# Substitutions in an antibody Fv against molybdenum cofactor biosynthesis protein B

## The starting interface

The starting design was an antibody Fv that sat across a helical stretch of molybdenum cofactor biosynthesis protein B and the neighbouring loops and strands. All structures and binding effects described here were computed, and none was measured.

Target sequence: MSDRPFIPVRFAVLTVSDSRTLADDRSGDTLAARIETAGHVLADRRIVGDDRTAIAETVKAWCGDDAIDVVVTTGGTGFTGRDVTPEAIEPLFDKRMDGFSAIFHRISFEKIGTSTVQSRATAGLVGKTFVFVLPGSPGACKDGWDGIIAQQFDYRHMPCNFVEIMPRLDEHLKRNA

Starting design: VH: QVQLQESGPGLVKPSETLSLTCTVSGSSLSTNAVHWVRQPPGKGLEGLGVIYGLGVTRYNSALMSRVTISKDNSKSQVSLKMSSLTAADTAVYYCARQGTVNKLDVWGQGTTVTVSS VL: DIQMTQSPSSLSASLGDRVTISCSASQGVSKLVNWYQQKPDGTVKLLIYYTSRLESGVPSRFSGSGSGTDYTLTISSLQPEDIATYYCQQSYNGLATFGGGTKLEIK

This is the structural model for those sequences.
Amino acid sequence: MSDRPFIPVRFAVLTVSDSRTLADDRSGDTLAARIETAGHVLADRRIVGDDRTAIAETVKAWCGDDAIDVVVTTGGTGFTGRDVTPEAIEPLFDKRMDGFSAIFHRISFEKIGTSTVQSRATAGLVGKTFVFVLPGSPGACKDGWDGIIAQQFDYRHMPCNFVEIMPRLDEHLKRNA
Amino acid sequence: QVQLQESGPGLVKPSETLSLTCTVSGSSLSTNAVHWVRQPPGKGLEGLGVIYGLGVTRYNSALMSRVTISKDNSKSQVSLKMSSLTAADTAVYYCARQGTVNKLDVWGQGTTVTVSS
Amino acid sequence: DIQMTQSPSSLSASLGDRVTISCSASQGVSKLVNWYQQKPDGTVKLLIYYTSRLESGVPSRFSGSGSGTDYTLTISSLQPEDIATYYCQQSYNGLATFGGGTKLEIK
């Protein structure tokens, strides 16, 4: 039989907000609780303001950390002047995961209709690190996690999951080593 | 600032059910997992199980038929129940909070339980 | 469940000695190994997490290393306050599984 073991994945969570602290960050709490309850590892958790440089520097540092497999951010994805998270993170992508945005908005549309277009959920690969950018509400965090991320980072999920390919993300760099 | 304190009976009889409480302050049970760990006299630490922020539990397979962990978020309390006690269940019982990277970063003082007729 | 085999079970060393304690997991645990110190009064304290990361307030003479199934705790220069029992613990599968412990005494 093809039953696979569960393999823990190491997640870092970034809340992008000018106003929240760990005491009142419901979106970060939603992600942290889901990560640990699924049997994954919450490797780090931070809050930074709506500052393009601070966001990019935090995510870059995590992408260079061998102890972190996946980064999930929440907040800063709207269309106001303060919303800069996609602009901070998307330039870092080696590969853009267009399918994430498409499926997120499909799930979100079923709940809030055309209001879903007011957010810019995005994802991609930076080196060996997956990065997911979610809207800043607890509901959007539930949609992104429960609808997509939970399944794709479960080694038991069929027909395909990202855990299967994690050992191969840098295989092209090892040919001359 | 985060503190955990175990409480419960120090002496219980064989075949009875042990009931212990861990009171948590300075940390939210809705987000942080809490572990129960015991130590029989002269022996090592033995993890009994964990309850996560969303209420899911996982148990040591050797003990899972006898152990139940539950919590009451409003009282900031985590409970351990262990049925069918024997003298082998005599131990110091600790609760511990799970921090990032699954570390057990804050421990209670422990409470001694003696199982004797 | 994952088994953690810790050696030695007891150790006697002189002040200033370098002390090494070993821990072996029954399967790979992706560096999710922590080390704890238990003082004679029963107090348990986290020393090292994720193989090699030092918990805040822990002296720098403590260090950890390892990968795969094999992990070590090192005390570079033994001090009188290091009299304790030391435990490794895997945190890979959500359960806290401990090694058998190493009782450290000073000659």

Residues are numbered sequentially along each chain. On the helical side, heavy-chain T31 rested on target D29, while heavy-chain Y52, L54 and V56 together covered target A33, R34, E36 and T37. In CDR-H3, heavy-chain V101 formed a backbone-to-backbone hydrogen bond with target L42 and lay against target A43. Heavy-chain N102 and light-chain L32 both met target V41.

Light-chain Y50 hydrogen-bonded to target R10 and touched target A67. Light-chain R53 formed a salt bridge with target D65, and light-chain Y92 leaned on target P8.

## The heavy chain along the target helix

Heavy-chain G99E replaced a CDR-H3 glycine that grazed target E36. Predicted affinity was greatly diminished versus the incumbent, the best design so far, which here was the starting Fv. No reliable binding pose emerged. Glutamate may have been too bulky for the site, or repelled by target E36.

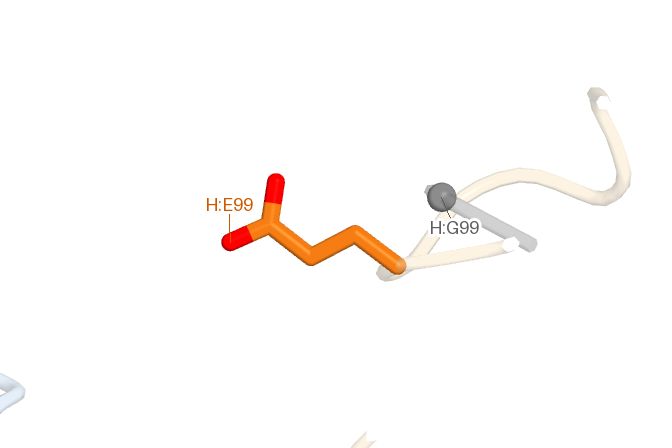
Heavy-chain G99E is laid onto the earlier pose, with the old side chain gray and the new one orange; target residues, blue in close-ups, are too distant to be drawn here. Here and below, any dashes link polar atoms that lie close in one sampled model; the text counts only contacts that most of the models share.

Heavy-chain L54D altered the CDR-H2 leucine lying against target A33, R34 and T37. After this substitution, the binder showed a large computed loss in affinity and could not be placed with confidence. Burying a carboxylate is costly, and aspartate probably made a poor replacement for a nonpolar side chain against the helix.

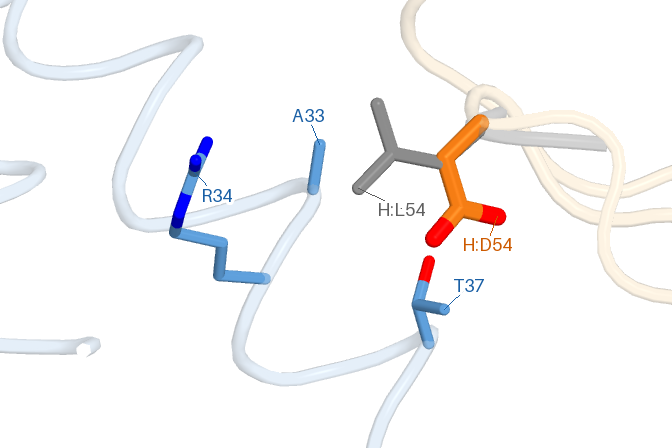
Heavy-chain L54D is laid onto the earlier pose beside target A33, R34 and T37.

Heavy-chain T31R/Y52K changed the threonine on target D29 and the tyrosine on target E36 and T37. The pair was predicted to render the binder far less potent at binding than the incumbent. Its pose was uncertain. Nearby acidic residues were apparently not enough to make these long, basic side chains fit, although neither substitution was tested alone.

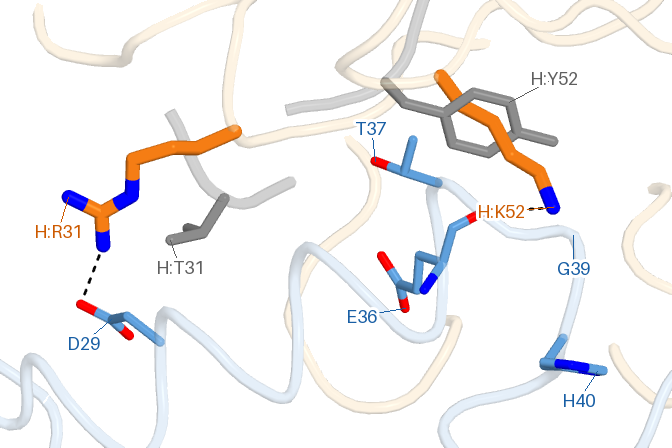
Heavy-chain T31R/Y52K is shown with target D29, E36, T37, G39 and H40.

## The light chain near the target's N-terminus

Light-chain S30N replaced a CDR-L1 serine that had no consistent target contact. Following this substitution, the binder was predicted to bind about as strongly as before, and the incumbent was kept. The asparagine brushed target R10, and heavy-chain R58 gained a hydrogen bond to the backbone of target T37. These contacts seemingly brought little net benefit.

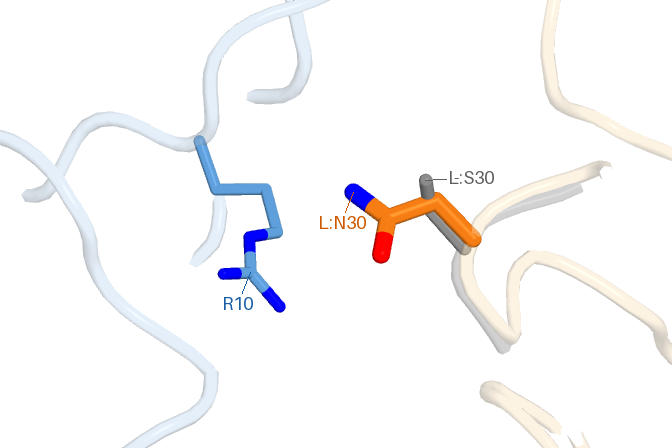
Light-chain S30N is shown with target R10.

Light-chain Y92F removed the hydroxyl from the CDR-L3 tyrosine resting on target P8. In this variant, modelled recognition of the target was much poorer. Phenylalanine still lay against target P8, so the contacts did not explain the loss. The hydroxyl may have mattered for solvation or loop conformation.

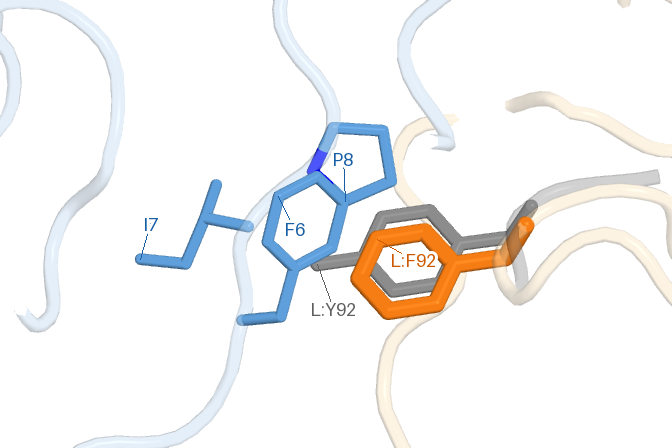
Light-chain Y92F is shown with target F6, I7 and P8.

## The helix and its flanking loops

Heavy-chain Y52R/light-chain R53V changed the tyrosine on target E36 and T37 and the arginine paired with target D65. With both introduced, binding was expected to weaken sharply. No dependable pose was found. Valine cannot form a salt bridge and arginine lacks an aromatic ring, so either substitution could have contributed.

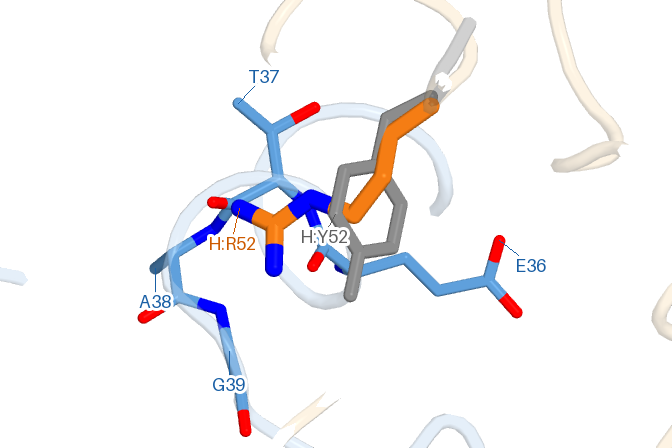
Heavy-chain Y52R is laid onto the earlier pose beside target E36, T37, A38 and G39.

Heavy-chain Y52L/light-chain Y92H replaced two tyrosines, the first on target E36 and T37 and the second on target P8. Predicted affinity fell far below the incumbent's. Histidine kept the proline contact, but leucine only skimmed its two partners. Heavy-chain L54 lost target R34 and T37, and heavy-chain V56 also lost target T37, although heavy-chain R58 gained a hydrogen bond to that residue's backbone. This suggested a looser hold on the helix, without excluding a cost from the histidine.

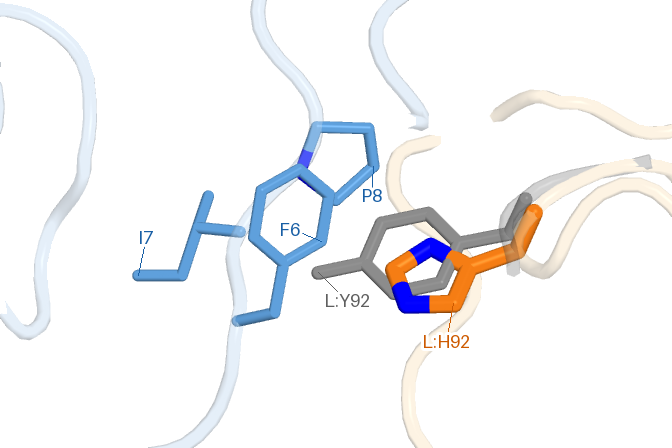
Light-chain Y92H is shown with target F6, I7 and P8.

Heavy-chain L54G/light-chain Y92S changed the leucine on target A33, R34 and T37 and the tyrosine on target P8. After these substitutions, the binder showed a large predicted drop in affinity and no well-defined pose. The smaller residues probably offered too little packing surface.

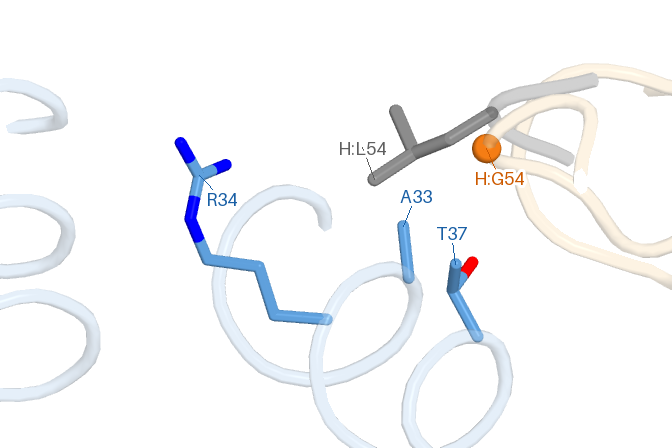
Heavy-chain L54G is laid onto the earlier pose beside target A33, R34 and T37.

Heavy-chain L54F/N102S altered the same leucine and the CDR-H3 asparagine touching target V41. As modelled, the pair rendered the binder much less potent at binding, and its placement was unresolved. Phenylalanine may have crowded the helix, or serine may have fallen short of target V41.

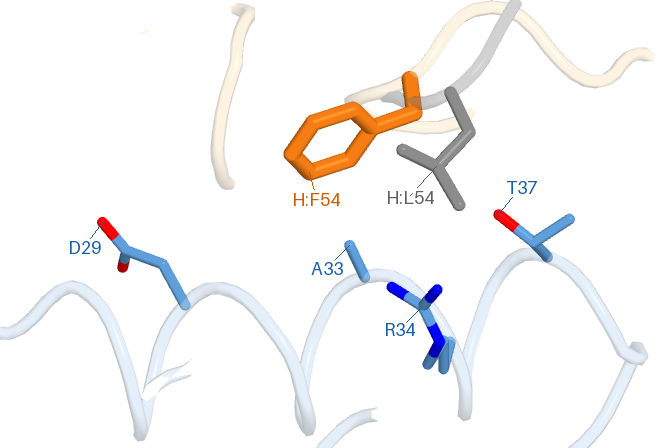
Heavy-chain L54F is shown with target D29, A33, R34 and T37.

Heavy-chain L54I/light-chain Y92G again changed the residues on the target helix and target P8. Following these substitutions, the binder was computed to bind far more weakly, with no trustworthy pose. Isoleucine is nonpolar like leucine but branches differently, and any effect of that could not be separated from the removal of the tyrosine ring.

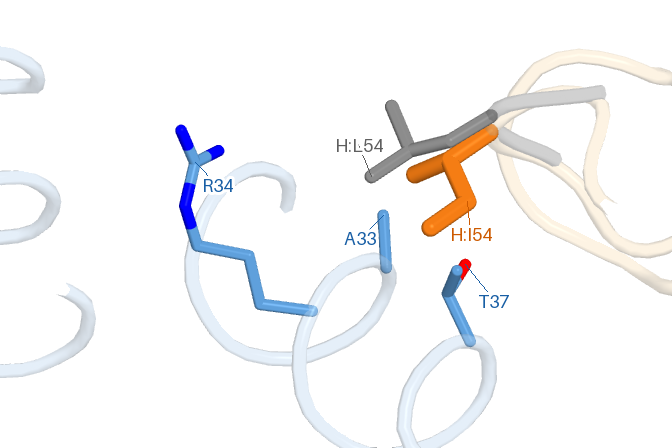
Heavy-chain L54I is laid onto the earlier pose beside target A33, R34 and T37.

Heavy-chain Q98E/light-chain Y92E replaced a CDR-H3 glutamine in slight contact with target E36 and the tyrosine on target P8. In this variant, predicted recognition was far poorer, and the starting design remained the incumbent. The complex could not be modelled confidently. Repulsion from target E36 and loss of ring packing on the proline were both plausible causes.

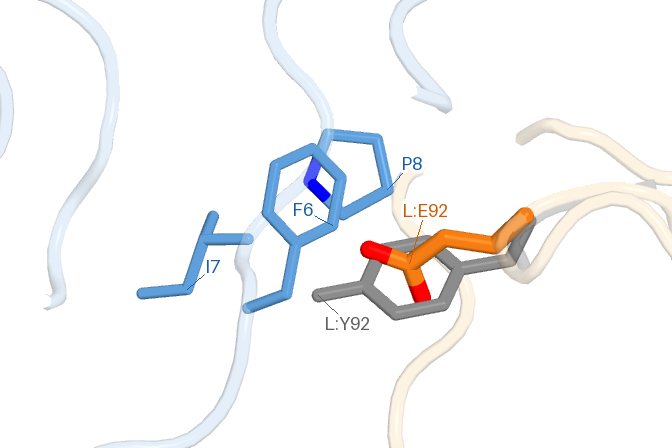
Light-chain Y92E is laid onto the earlier pose beside target F6, I7 and P8.

## Around target V41 to D44

Heavy-chain V101L lengthened the CDR-H3 residue that bonded to the backbone of target L42 and touched target A43. With leucine introduced, binding was predicted to improve greatly, and this variant became the incumbent. Leucine kept both contacts and also reached target A67. Heavy-chain T100 settled against target A43 and D44, and light-chain K31 gained a salt bridge with target D66. The longer side chain probably filled space beside the two small alanines and helped seat the surrounding loops.

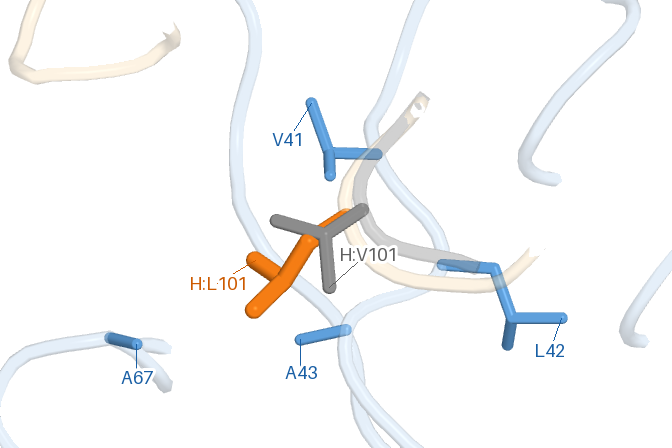
Heavy-chain V101L is shown with target V41, L42, A43 and A67.

Light-chain S30N/S91A, made on this incumbent, changed a serine that now grazed target R10 and a CDR-L3 serine with no persistent target contact. Predicted affinity improved, and both substitutions were carried forward. Asparagine still only brushed target R10, alanine lightly touched target V41, and heavy-chain Q98 gained a hydrogen bond to target E36. The benefit may have come from a subtle repositioning. Light-chain S30N alone had been about neutral, but in a different background, so the gain could not be assigned to the alanine.

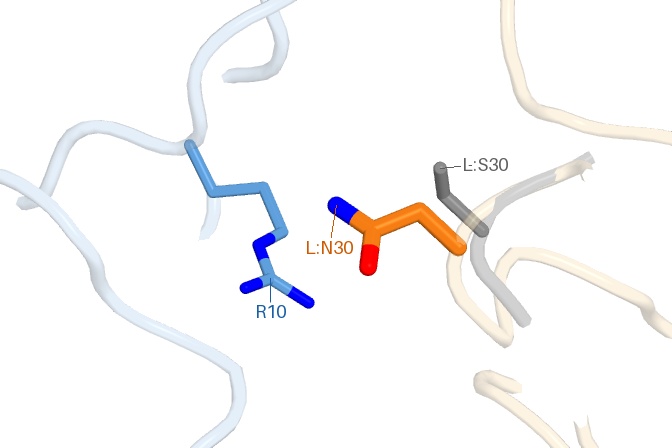
Light-chain S30N is shown with target R10.

Heavy-chain L54M/L101M replaced the leucine then on target A33 and T37 and the leucine engaging target L42, A43 and A67. After these substitutions, the binder showed a large computed loss in affinity relative to the incumbent, which was kept. No convincing pose remained. The longer, more flexible methionine may have packed less snugly at either site or both.

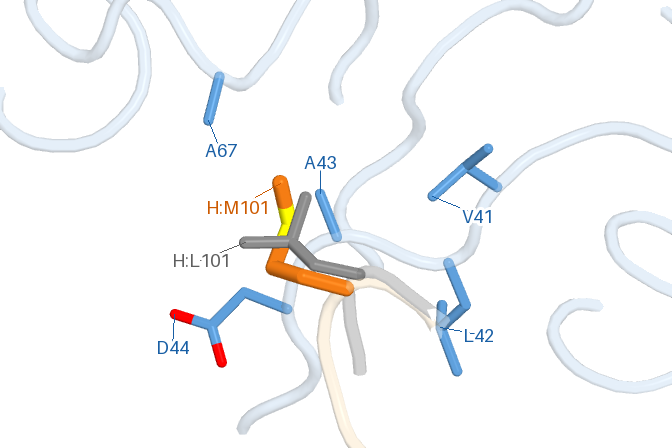
Heavy-chain L101M is laid onto the earlier pose beside target V41, L42, A43, D44 and A67.

## The whole interface

The best design carried heavy-chain V101L and light-chain S30N/S91A. It was predicted to bind far better than the starting Fv, with a confidently modelled interface.

Final design: VH: QVQLQESGPGLVKPSETLSLTCTVSGSSLSTNAVHWVRQPPGKGLEGLGVIYGLGVTRYNSALMSRVTISKDNSKSQVSLKMSSLTAADTAVYYCARQGTLNKLDVWGQGTTVTVSS VL: DIQMTQSPSSLSASLGDRVTISCSASQGVNKLVNWYQQKPDGTVKLLIYYTSRLESGVPSRFSGSGSGTDYTLTISSLQPEDIATYYCQQAYNGLATFGGGTKLEIK

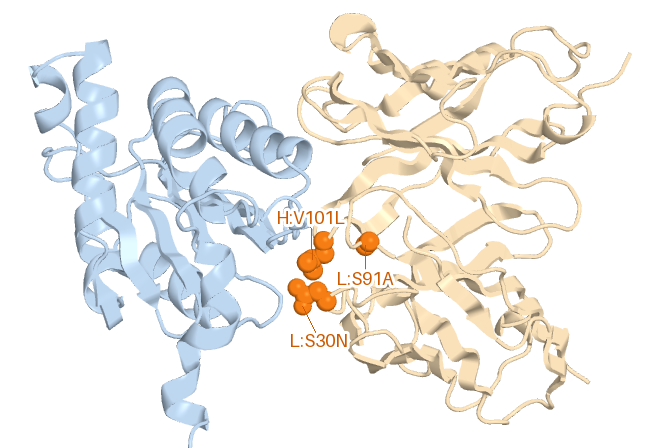
The final complex is shown with the target pale blue, the binder pale orange and the side chains that differ from the start as orange spheres.

The predictions favored leucine at heavy-chain position 101, with its backbone bonded to target L42 and its side chain against target A43 and A67. They favored keeping nonpolar heavy-chain L54 on the helix and light-chain Y92, hydroxyl included, on target P8. Aromatic heavy-chain Y52 also appeared worth keeping, although it was changed only in pairs.

Polar contacts surrounded this packing in the favored design. Light-chain K31 and R53 paired with target D66 and D65, light-chain Y50 bonded to target R10, and heavy-chain Q98 and R58 bonded to target E36 and the backbone of target T37. Light-chain N30 and A91 were favored together.

The predictions argued against acidic residues at heavy-chain positions 54 and 99, and against the combinations that put basic residues at heavy-chain position 52, shrank light-chain Y92 or exchanged both heavy-chain contact leucines for methionine.